# Shaping a minibinder for DNA polymerase III subunit chi

A protein surface that mixes charged and oily groups poses an awkward chemical problem. Covering its rings can be favorable, but covering its carboxylates strips away water that must be replaced by polar partners. The site here, on DNA polymerase III subunit chi from Alteromonas, offered both, along with a loop rich in glycine and proline.

Target sequence: MPQVVFYQLSAGDTSVASRASELIADAFANKQKISVLCDTQKQAEEVDEFLWQLPANRFVPHNLYGEGPQSGTPVEICWQPEQVARRQMVVNVGSGMVPSPNQHRQIIDFVPVDDEAKQAARVRYKNYQQAGCNMQFKKTA

Starting minibinder, 78 residues: MSDVTINPSELTNGKILLVKDRKNGKFYRIHQKLFQILIWDEKTEEWRGFIAKNKKEFLKIAKEVEKEYGLDFTPYLN

Modelled complex:
Amino acid sequence: MPQVVFYQLSAGDTSVASRASELIADAFANKQKISVLCDTQKQAEEVDEFLWQLPANRFVPHNLYGEGPQSGTPVEICWQPEQVARRQMVVNVGSGMVPSPNQHRQIIDFVPVDDEAKQAARVRYKNYQQAGCNMQFKKTA
Amino acid sequence: MSDVTINPSELTNGKILLVKDRKNGKFYRIHQKLFQILIWDEKTEEWRGFIAKNKKEFLKIAKEVEKEYGLDFTPYLN
Repeated sequence: MPQVVFYQLSAGDTSVASRASELIADAFANKQKISVLCDTQKQAEEVDEFLWQLPANRFVPHNLYGEGPQSGTPVEICWQPEQVARRQMVVNVGSGMVPSPNQHRQIIDFVPVDDEAKQAARVRYKNYQQAGCNMQFKKTA
Repeated sequence: MSDVTINPSELTNGKILLVKDRKNGKFYRIHQKLFQILIWDEKTEEWRGFIAKNKKEFLKIAKEVEKEYGLDFTPYLN
């Protein structure tokens, strides 16, 4: 069963996209191929920009869905559920559940600070749990 | 018309020039403001990244990448 880890964001200072980009860089350093799922292309472009801005020693090859070769890049950013490729890790920046969670080894999700986004995260948490995923919750450091 | 030129959302304040070169089947991404190039190397089957500290160095690196991969970045470097 996939492991689903929810990261709680700190009040005020960190966007989901910014925090996701740091976790993506860590996963790439550990040789993982990653899909990123967003709600909209605009949000996907925000994640894309954060990945570009990482320091040189944390360089992460990345592409938006549809831009890469058939095998994709190590990090592919999507904004529709059907675009998510079968990869070891999915980082979910979006508000909906990652589809077919059993296709992945690990799913990274977030609990944002906004009350509506928190409620959406609770719904996702319940949905993953009902799908039989192994749930974990982490607070930001 | 441009085959694969995408202007990024202005919300990020970045300009990301994404180009899939349909004539040559090459995949690359260029960030004009951060002076970075990502290019897919078909021989090694890996993405290569090139990062410059300023525009002068970026133009020099871009010319080297153009020569290595048989590309023309001129439309994207102005």

All structures and outcomes here are model predictions, and experiments might show otherwise. The starting design could not be placed on the target with confidence. A script chose the mutations, and each new design was built on, and compared with, the best design so far.

## The acidic side chains and the Trp52 surface

There was reason to expect that L18R and I51K together made binding stronger. The binder now had a credible pose, in which Arg18, on strand 2, lay against the target's Leu64 and formed a salt bridge with Glu67. Lys51, on strand 5, hydrogen-bonded to the backbone of the target's Pro55 and touched Ala56. Both mutations replaced hydrocarbon with a long, positively charged donor, though their contributions could not be separated. Both were carried forward.

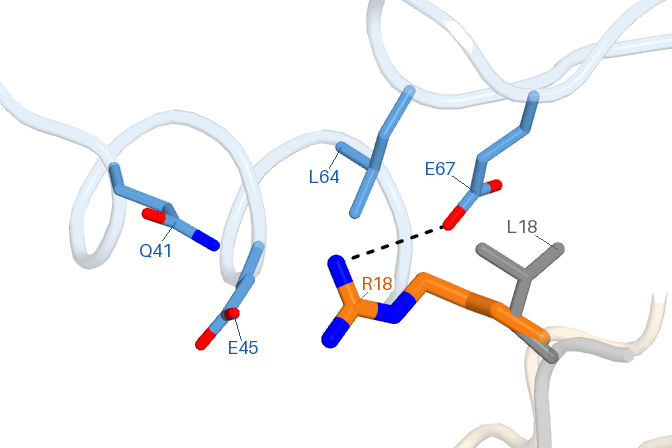
L18R near the target's Leu64 and Glu67, with the old side chain gray, the new one orange and target residues blue. Here and below, any dashes link polar atoms that lie close in one sampled model; a bond that most other predictions lack is treated as absent in the text.

With R29E, predicted affinity was severely compromised. Arg29, on the binder's strand 3, had formed salt bridges with the target's Asp48 and Glu67, hydrogen-bonded to His62 and rested against Trp52 and Asn63. With glutamate there, no reliable pose emerged. Putting a negative charge between acids probably turned attraction into repulsion, and the mutation was dropped.

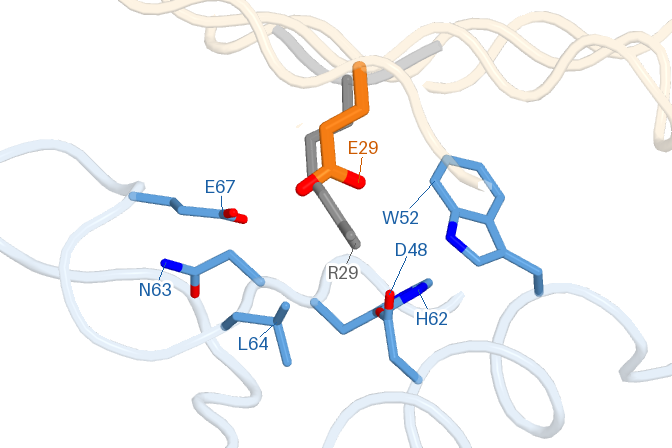
R29E laid onto the earlier pose, among the target's Asp48, Trp52, His62 and Glu67.

As for L38H, the binder was predicted to bind far more tightly. On strand 4, Leu38 had touched the target's Trp52, Phe59 and Pro61, and histidine retained only the aromatic partners. The binder's Trp47 meanwhile traded the target's Pro74 for Asn63. These contacts did not explain so large a gain, but His38 was kept.

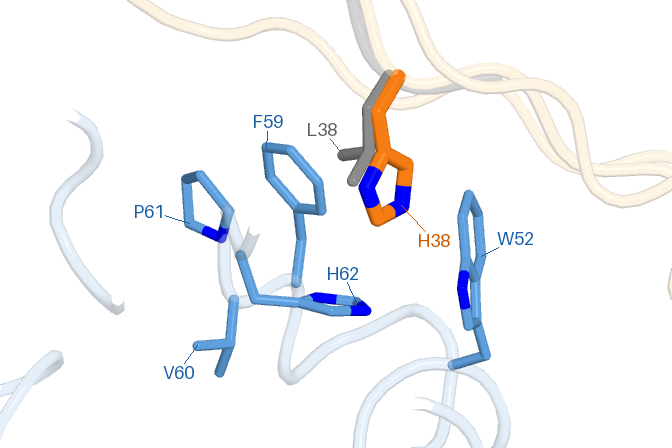
L38H beside the target's Trp52, Phe59 and Pro61.

## The Pro69 loop and the neighboring aromatic patch

The W40V form gripped the target far less tightly in the model. Trp40, on the binder's strand 4, had leaned on the target's Pro69, whereas the valine design could not be placed reliably. A short, branched side chain may have been unable to reach this loop. Trp40 stayed.

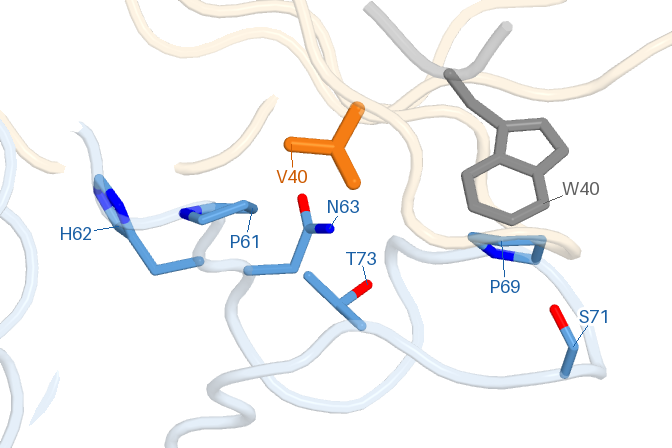
W40V laid onto the earlier pose, near the target's Pro69, Ser71 and Thr73.

Carrying F27Y, the binder was predicted to be little different from the best design so far. Both rings, projecting from strand 3, lay over the target's Gly68 and Pro69. Glycine leaves its backbone exposed, which suits a flat aromatic face, and the added hydroxyl found no new partner. Phe27 was retained.

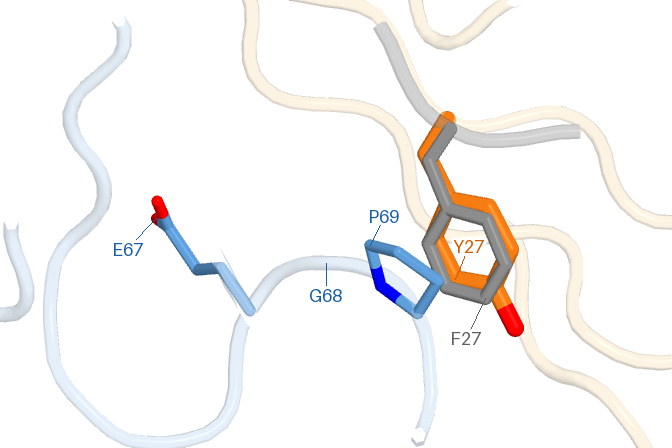
F27Y next to the target's Glu67, Gly68 and Pro69.

After I30L and H38M, the modelled binder held on about as tightly as the best design so far. Position 30, on strand 3, only grazed the target's Trp52 with either side chain. Met38 preserved the contacts with Trp52 and Phe59 and also reached His62, while the binder's Trp47 lost the target's Asn63. A ring at position 38 therefore seemed dispensable, at least alongside Leu30. Neither mutation was adopted.

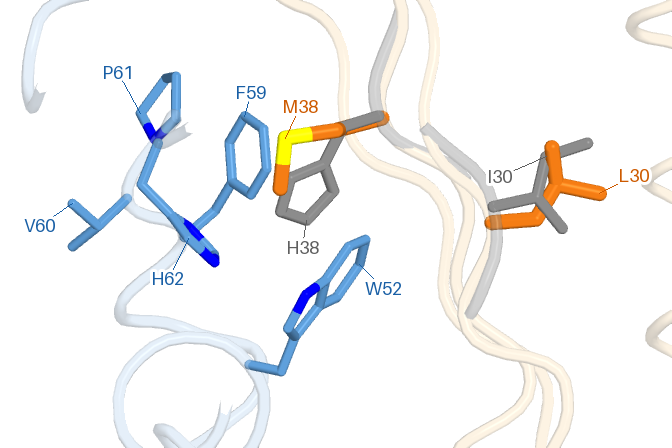
H38M and I30L, with the target's Trp52, Phe59 and His62.

W40K was expected to make binding neither stronger nor weaker. Lysine gave up tryptophan's contact with the target's Pro69 but hydrogen-bonded to Ser71. Elsewhere, the binder's Arg29 lost a hydrogen bond to His62, and its Trp47 moved from Asn63 to Pro74. Set beside valine, this suggested that reaching the loop mattered more at position 40 than being aromatic. The design was not carried forward.

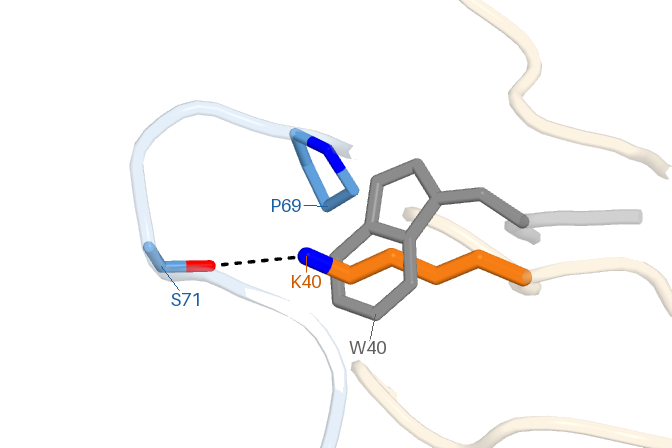
W40K beside the target's Pro69 and Ser71.

## Around Asp48, Glu49 and Glu67

For R29W with H31F, computed affinity fell sharply. The binder's Arg29 had tied together the target's Asp48, Glu67 and His62, while His31, on the same strand, had hydrogen-bonded to Glu49 and touched Trp52. The double mutant had no trustworthy pose. Bulky, largely nonpolar rings probably left the acids without partners, although the loss could not be assigned to either mutation. Both were discarded.

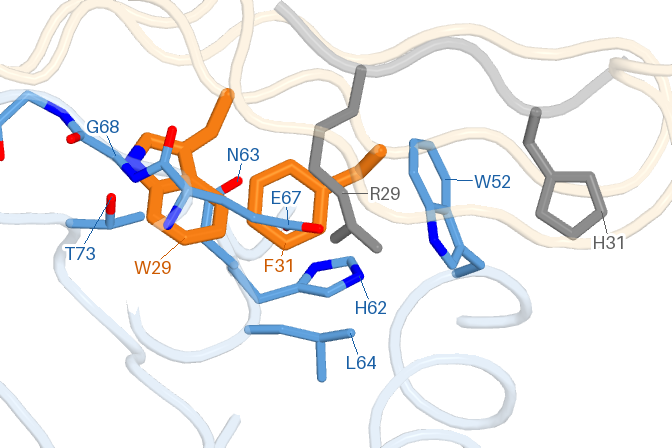
R29W and H31F laid onto the earlier pose, near the target's Trp52, His62 and Glu67.

With R18H and Q36M, the binder was predicted to bind more loosely. His18 still touched the target's Leu64 and Glu67 and hydrogen-bonded to the latter, but lacked the salt bridge that Arg18 had by then formed with Asp48. On strand 4, Met36 still met Trp52 but could not replace glutamine's hydrogen bond to its backbone. A new bond from the binder's Arg22 to the target's Gly66 backbone apparently did not compensate, and the pair was rejected.

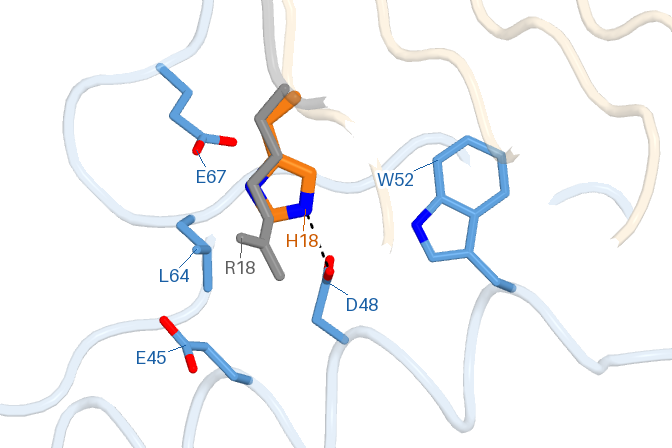
R18H near the target's Asp48, Leu64 and Glu67.

## Strand 5 and the binder's early loop

The form with T12S and W47A gripped the target far more tightly in the prediction. Loop position 12 had no lasting target contact before or after. On strand 5, Trp47 had spread across the target's Phe59, Pro61, Asn63, Pro69 and Thr73, whereas alanine touched only Phe59 and Pro61.

The pose shifted, and although the binder's Trp40 left Pro69, its early loop engaged the target: Ser9 and the backbone of Glu10 hydrogen-bonded to Glu67, and Leu11 settled against Leu64. Removing bulk may have allowed this reseating, but neither mutation was tested alone. Both were carried forward.

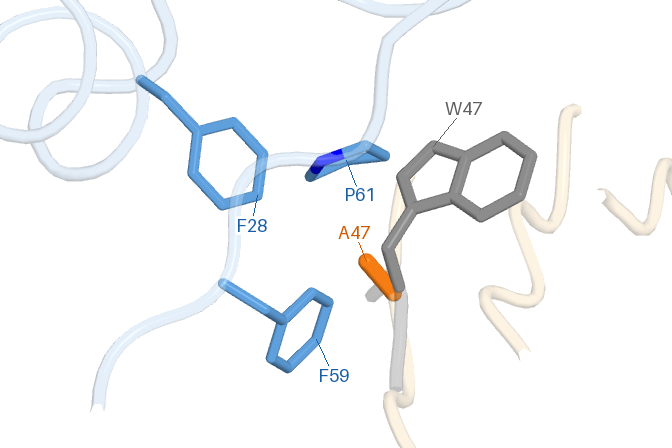
W47A with the old binder laid onto the new pose, beside the target's Phe28, Phe59 and Pro61.

Carrying E10N and R29L, the binder was predicted to be far weaker than the best design so far. Asn10 merely brushed the target's Glu67, without the backbone hydrogen bond. Leu29 kept Trp52 but lost arginine's links to Asp48, His62 and Asn63. The binder's Lys15 also lost its salt bridge with Glu49, while Lys51 gained a bond to the target's Leu54 backbone. Hydrocarbon alone seemed a poor substitute for Arg29, though Asn10 may have shared the blame. Neither was kept.

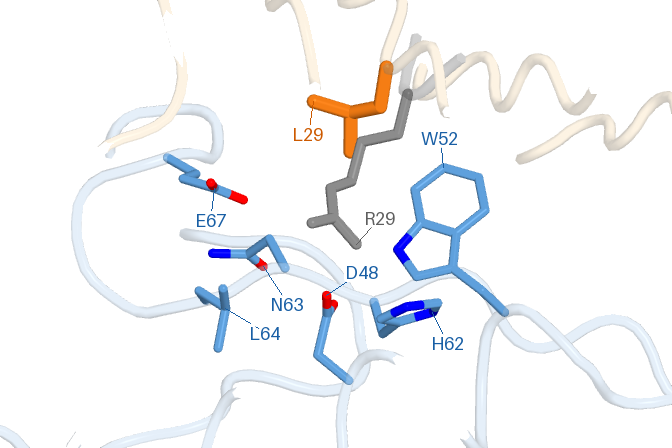
R29L among the target's Asp48, Trp52, His62 and Asn63.

## The Trp52 helix and the loop opposite

After L34I, the binder was expected to hold on about as tightly as the best design so far. In the loop between strands 3 and 4, leucine had touched the target's Trp52 and Gln53, while isoleucine touched only Trp52. The Gln53 contact thus appeared to matter little. Leu34 remained.

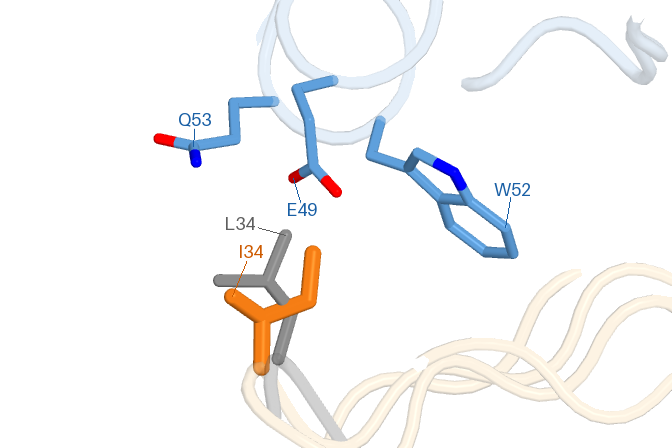
L34I near the target's Glu49, Trp52 and Gln53.

There was reason to expect that F27I made binding much weaker. The binder's phenylalanine had covered the target's Gly68, Pro69 and Thr73, but isoleucine reached only Pro69, and the Glu10 backbone lost its bond to the target's Glu67. Since tyrosine had been tolerated, a broad, flat ring probably mattered more than hydrophobicity alone. The mutation was dropped.

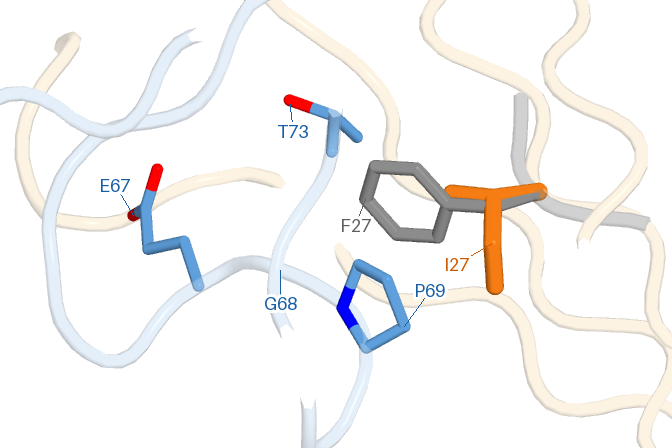
F27I beside the target's Gly68, Pro69 and Thr73.

Predicted affinity for R18P with H38N was badly compromised. Pro18 still touched the target's Glu67 but lost arginine's hydrogen bond to its backbone, while Asn38 kept histidine's neighbors, Trp52 and Phe59. The pose shifted, and the binder's Ser9, Glu10 and Leu11 lost their holds on Glu67 and Leu64. Proline lacks a backbone NH and may have distorted strand 2, but a cost from Asn38 could not be excluded. The pair was set aside.

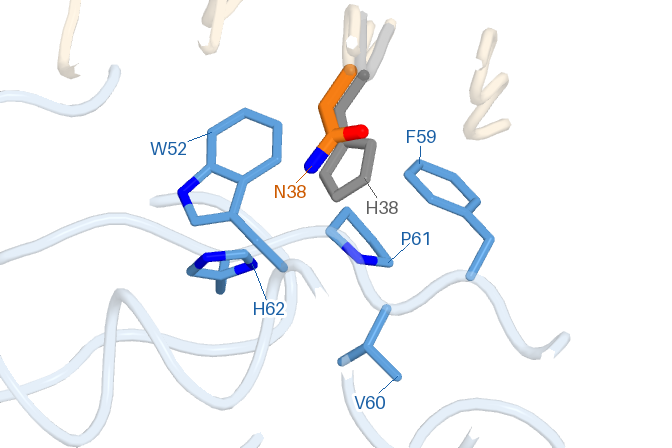
H38N next to the target's Trp52, Phe59 and Pro61.

As for Q36N with A47L, the modelled binder bound far more loosely. Asn36 retained the contact with the target's Trp52 and the hydrogen bond to its backbone, and Leu47 touched Phe59 and Pro61 as alanine had. Yet the binder adopted a different pose. The local contacts did not explain the loss; a shorter side chain at 36 or a larger one at 47 might have forced a poorer seating. Neither was adopted.

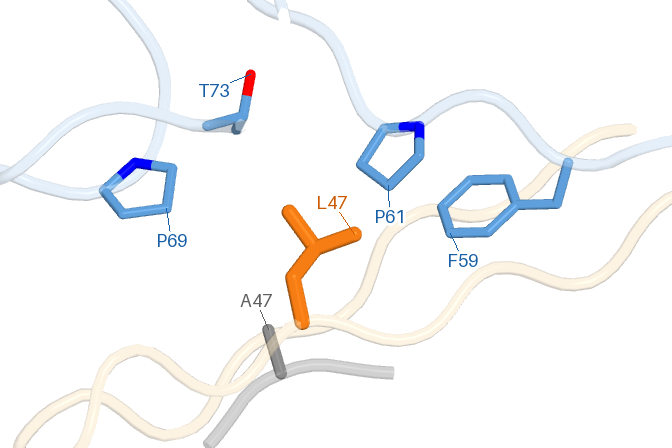
A47L with the old binder laid onto the new pose, near the target's Phe59, Pro61, Pro69 and Thr73.

## Where the early loop met Glu49 and Glu67

The form with K15Y and F27Q was computed to grip the target much less tightly. In the binder's loop, Lys15 had formed a salt bridge with the target's Glu49, whereas tyrosine found no stable partner. Gln27, like isoleucine, reached Pro69 but missed Gly68 and Thr73. The binder's Glu10 also lost its backbone bond to Glu67, and Arg29 lost its Asp48 salt bridge and a hydrogen bond to His62. Losing the charge, the ring or both may have loosened these neighbors. Both mutations were rejected.

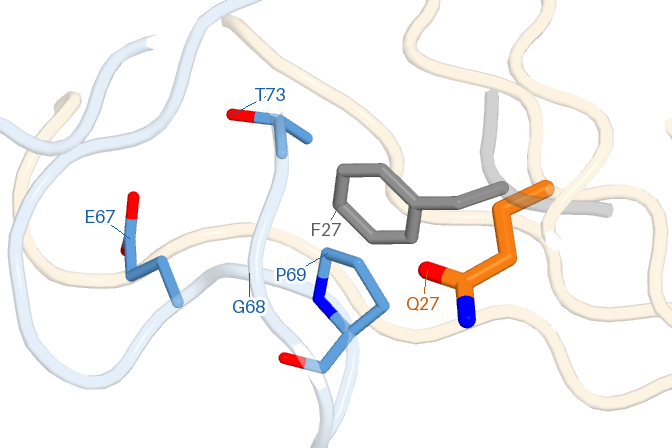
F27Q beside the target's Gly68, Pro69 and Thr73.

Carrying S9H and K15N, the binder was predicted to be weaker than the best design so far. His9 lost serine's hydrogen bond to the target's Glu67, and Asn15 lost lysine's salt bridge to Glu49; neither made a lasting contact. The binder's Glu10 and Leu11 also let go of Glu67 and Leu64, respectively, suggesting that the loop's contacts depended on one another. Ser9 and Lys15 stayed.

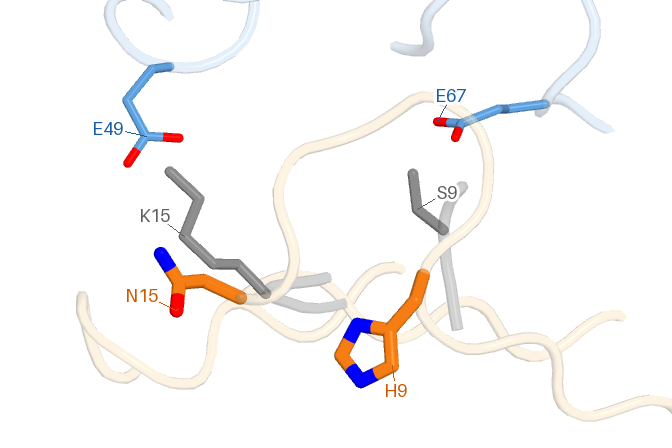
S9H and K15N, with the target's Glu49 and Glu67.

After E10D, the binder was expected to hold on more loosely than the best design so far. Asp10 had no persistent target contact, and the binder's Arg18 lost its bond to the Glu67 backbone. Glu10 had bonded to the target's Glu67 through its own backbone, so the shorter side chain probably acted indirectly, perhaps by altering the loop's shape. Glu10 was retained.

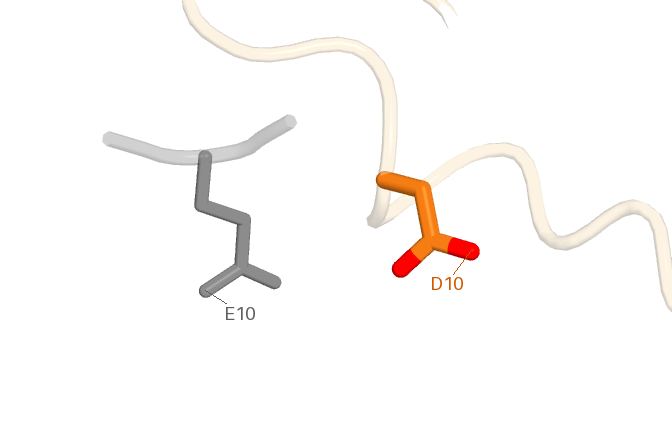
E10D with the old binder laid onto the new pose, with no target residue close enough to be drawn.

## The interface as a whole

The best design overall carried T12S, L18R, L38H, W47A and I51K. It had a confidently modelled interface and was predicted to bind far better than the start.

Final sequence: MSDVTINPSELSNGKILRVKDRKNGKFYRIHQKLFQIHIWDEKTEEARGFKAKNKKEFLKIAKEVEKEYGLDFTPYLN

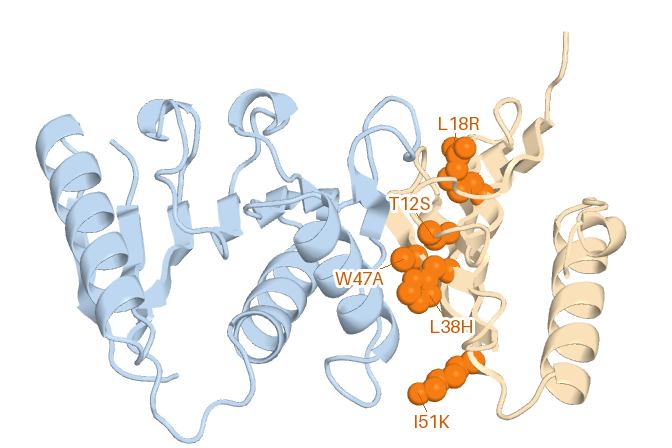
The final complex, with the target pale blue, the binder pale orange and side chains that differ from the start as orange spheres.

The predictions favored a binder that supplied polar partners to the target's acids. Arg29 appeared central, pairing with Asp48 while bonding to His62 and touching Trp52. Lys15 and His31 served Glu49, while Ser9, Arg18 and the backbones of Glu10 and Leu11 gathered around Glu67.

They also favored an aromatic ring at binder position 27, over the target's Gly68 and Pro69, and a long side chain at 40, where tryptophan finally lay against Thr73 and Pro74. Histidine, or methionine alongside Leu30, suited position 38 against the target's Trp52 and Phe59. Gln36 and an aliphatic residue at 34 helped surround Trp52, and a small alanine at 47 faced Phe59 and Pro61.

The predictions argued against an acid at binder position 29, a nonaromatic residue at 27, valine at 40 and aspartate at 10. With less certainty, because the mutations came in pairs, they also disfavored nonpolar residues at 29, proline at 18, added bulk at 47 and loss of the positive charge at 15.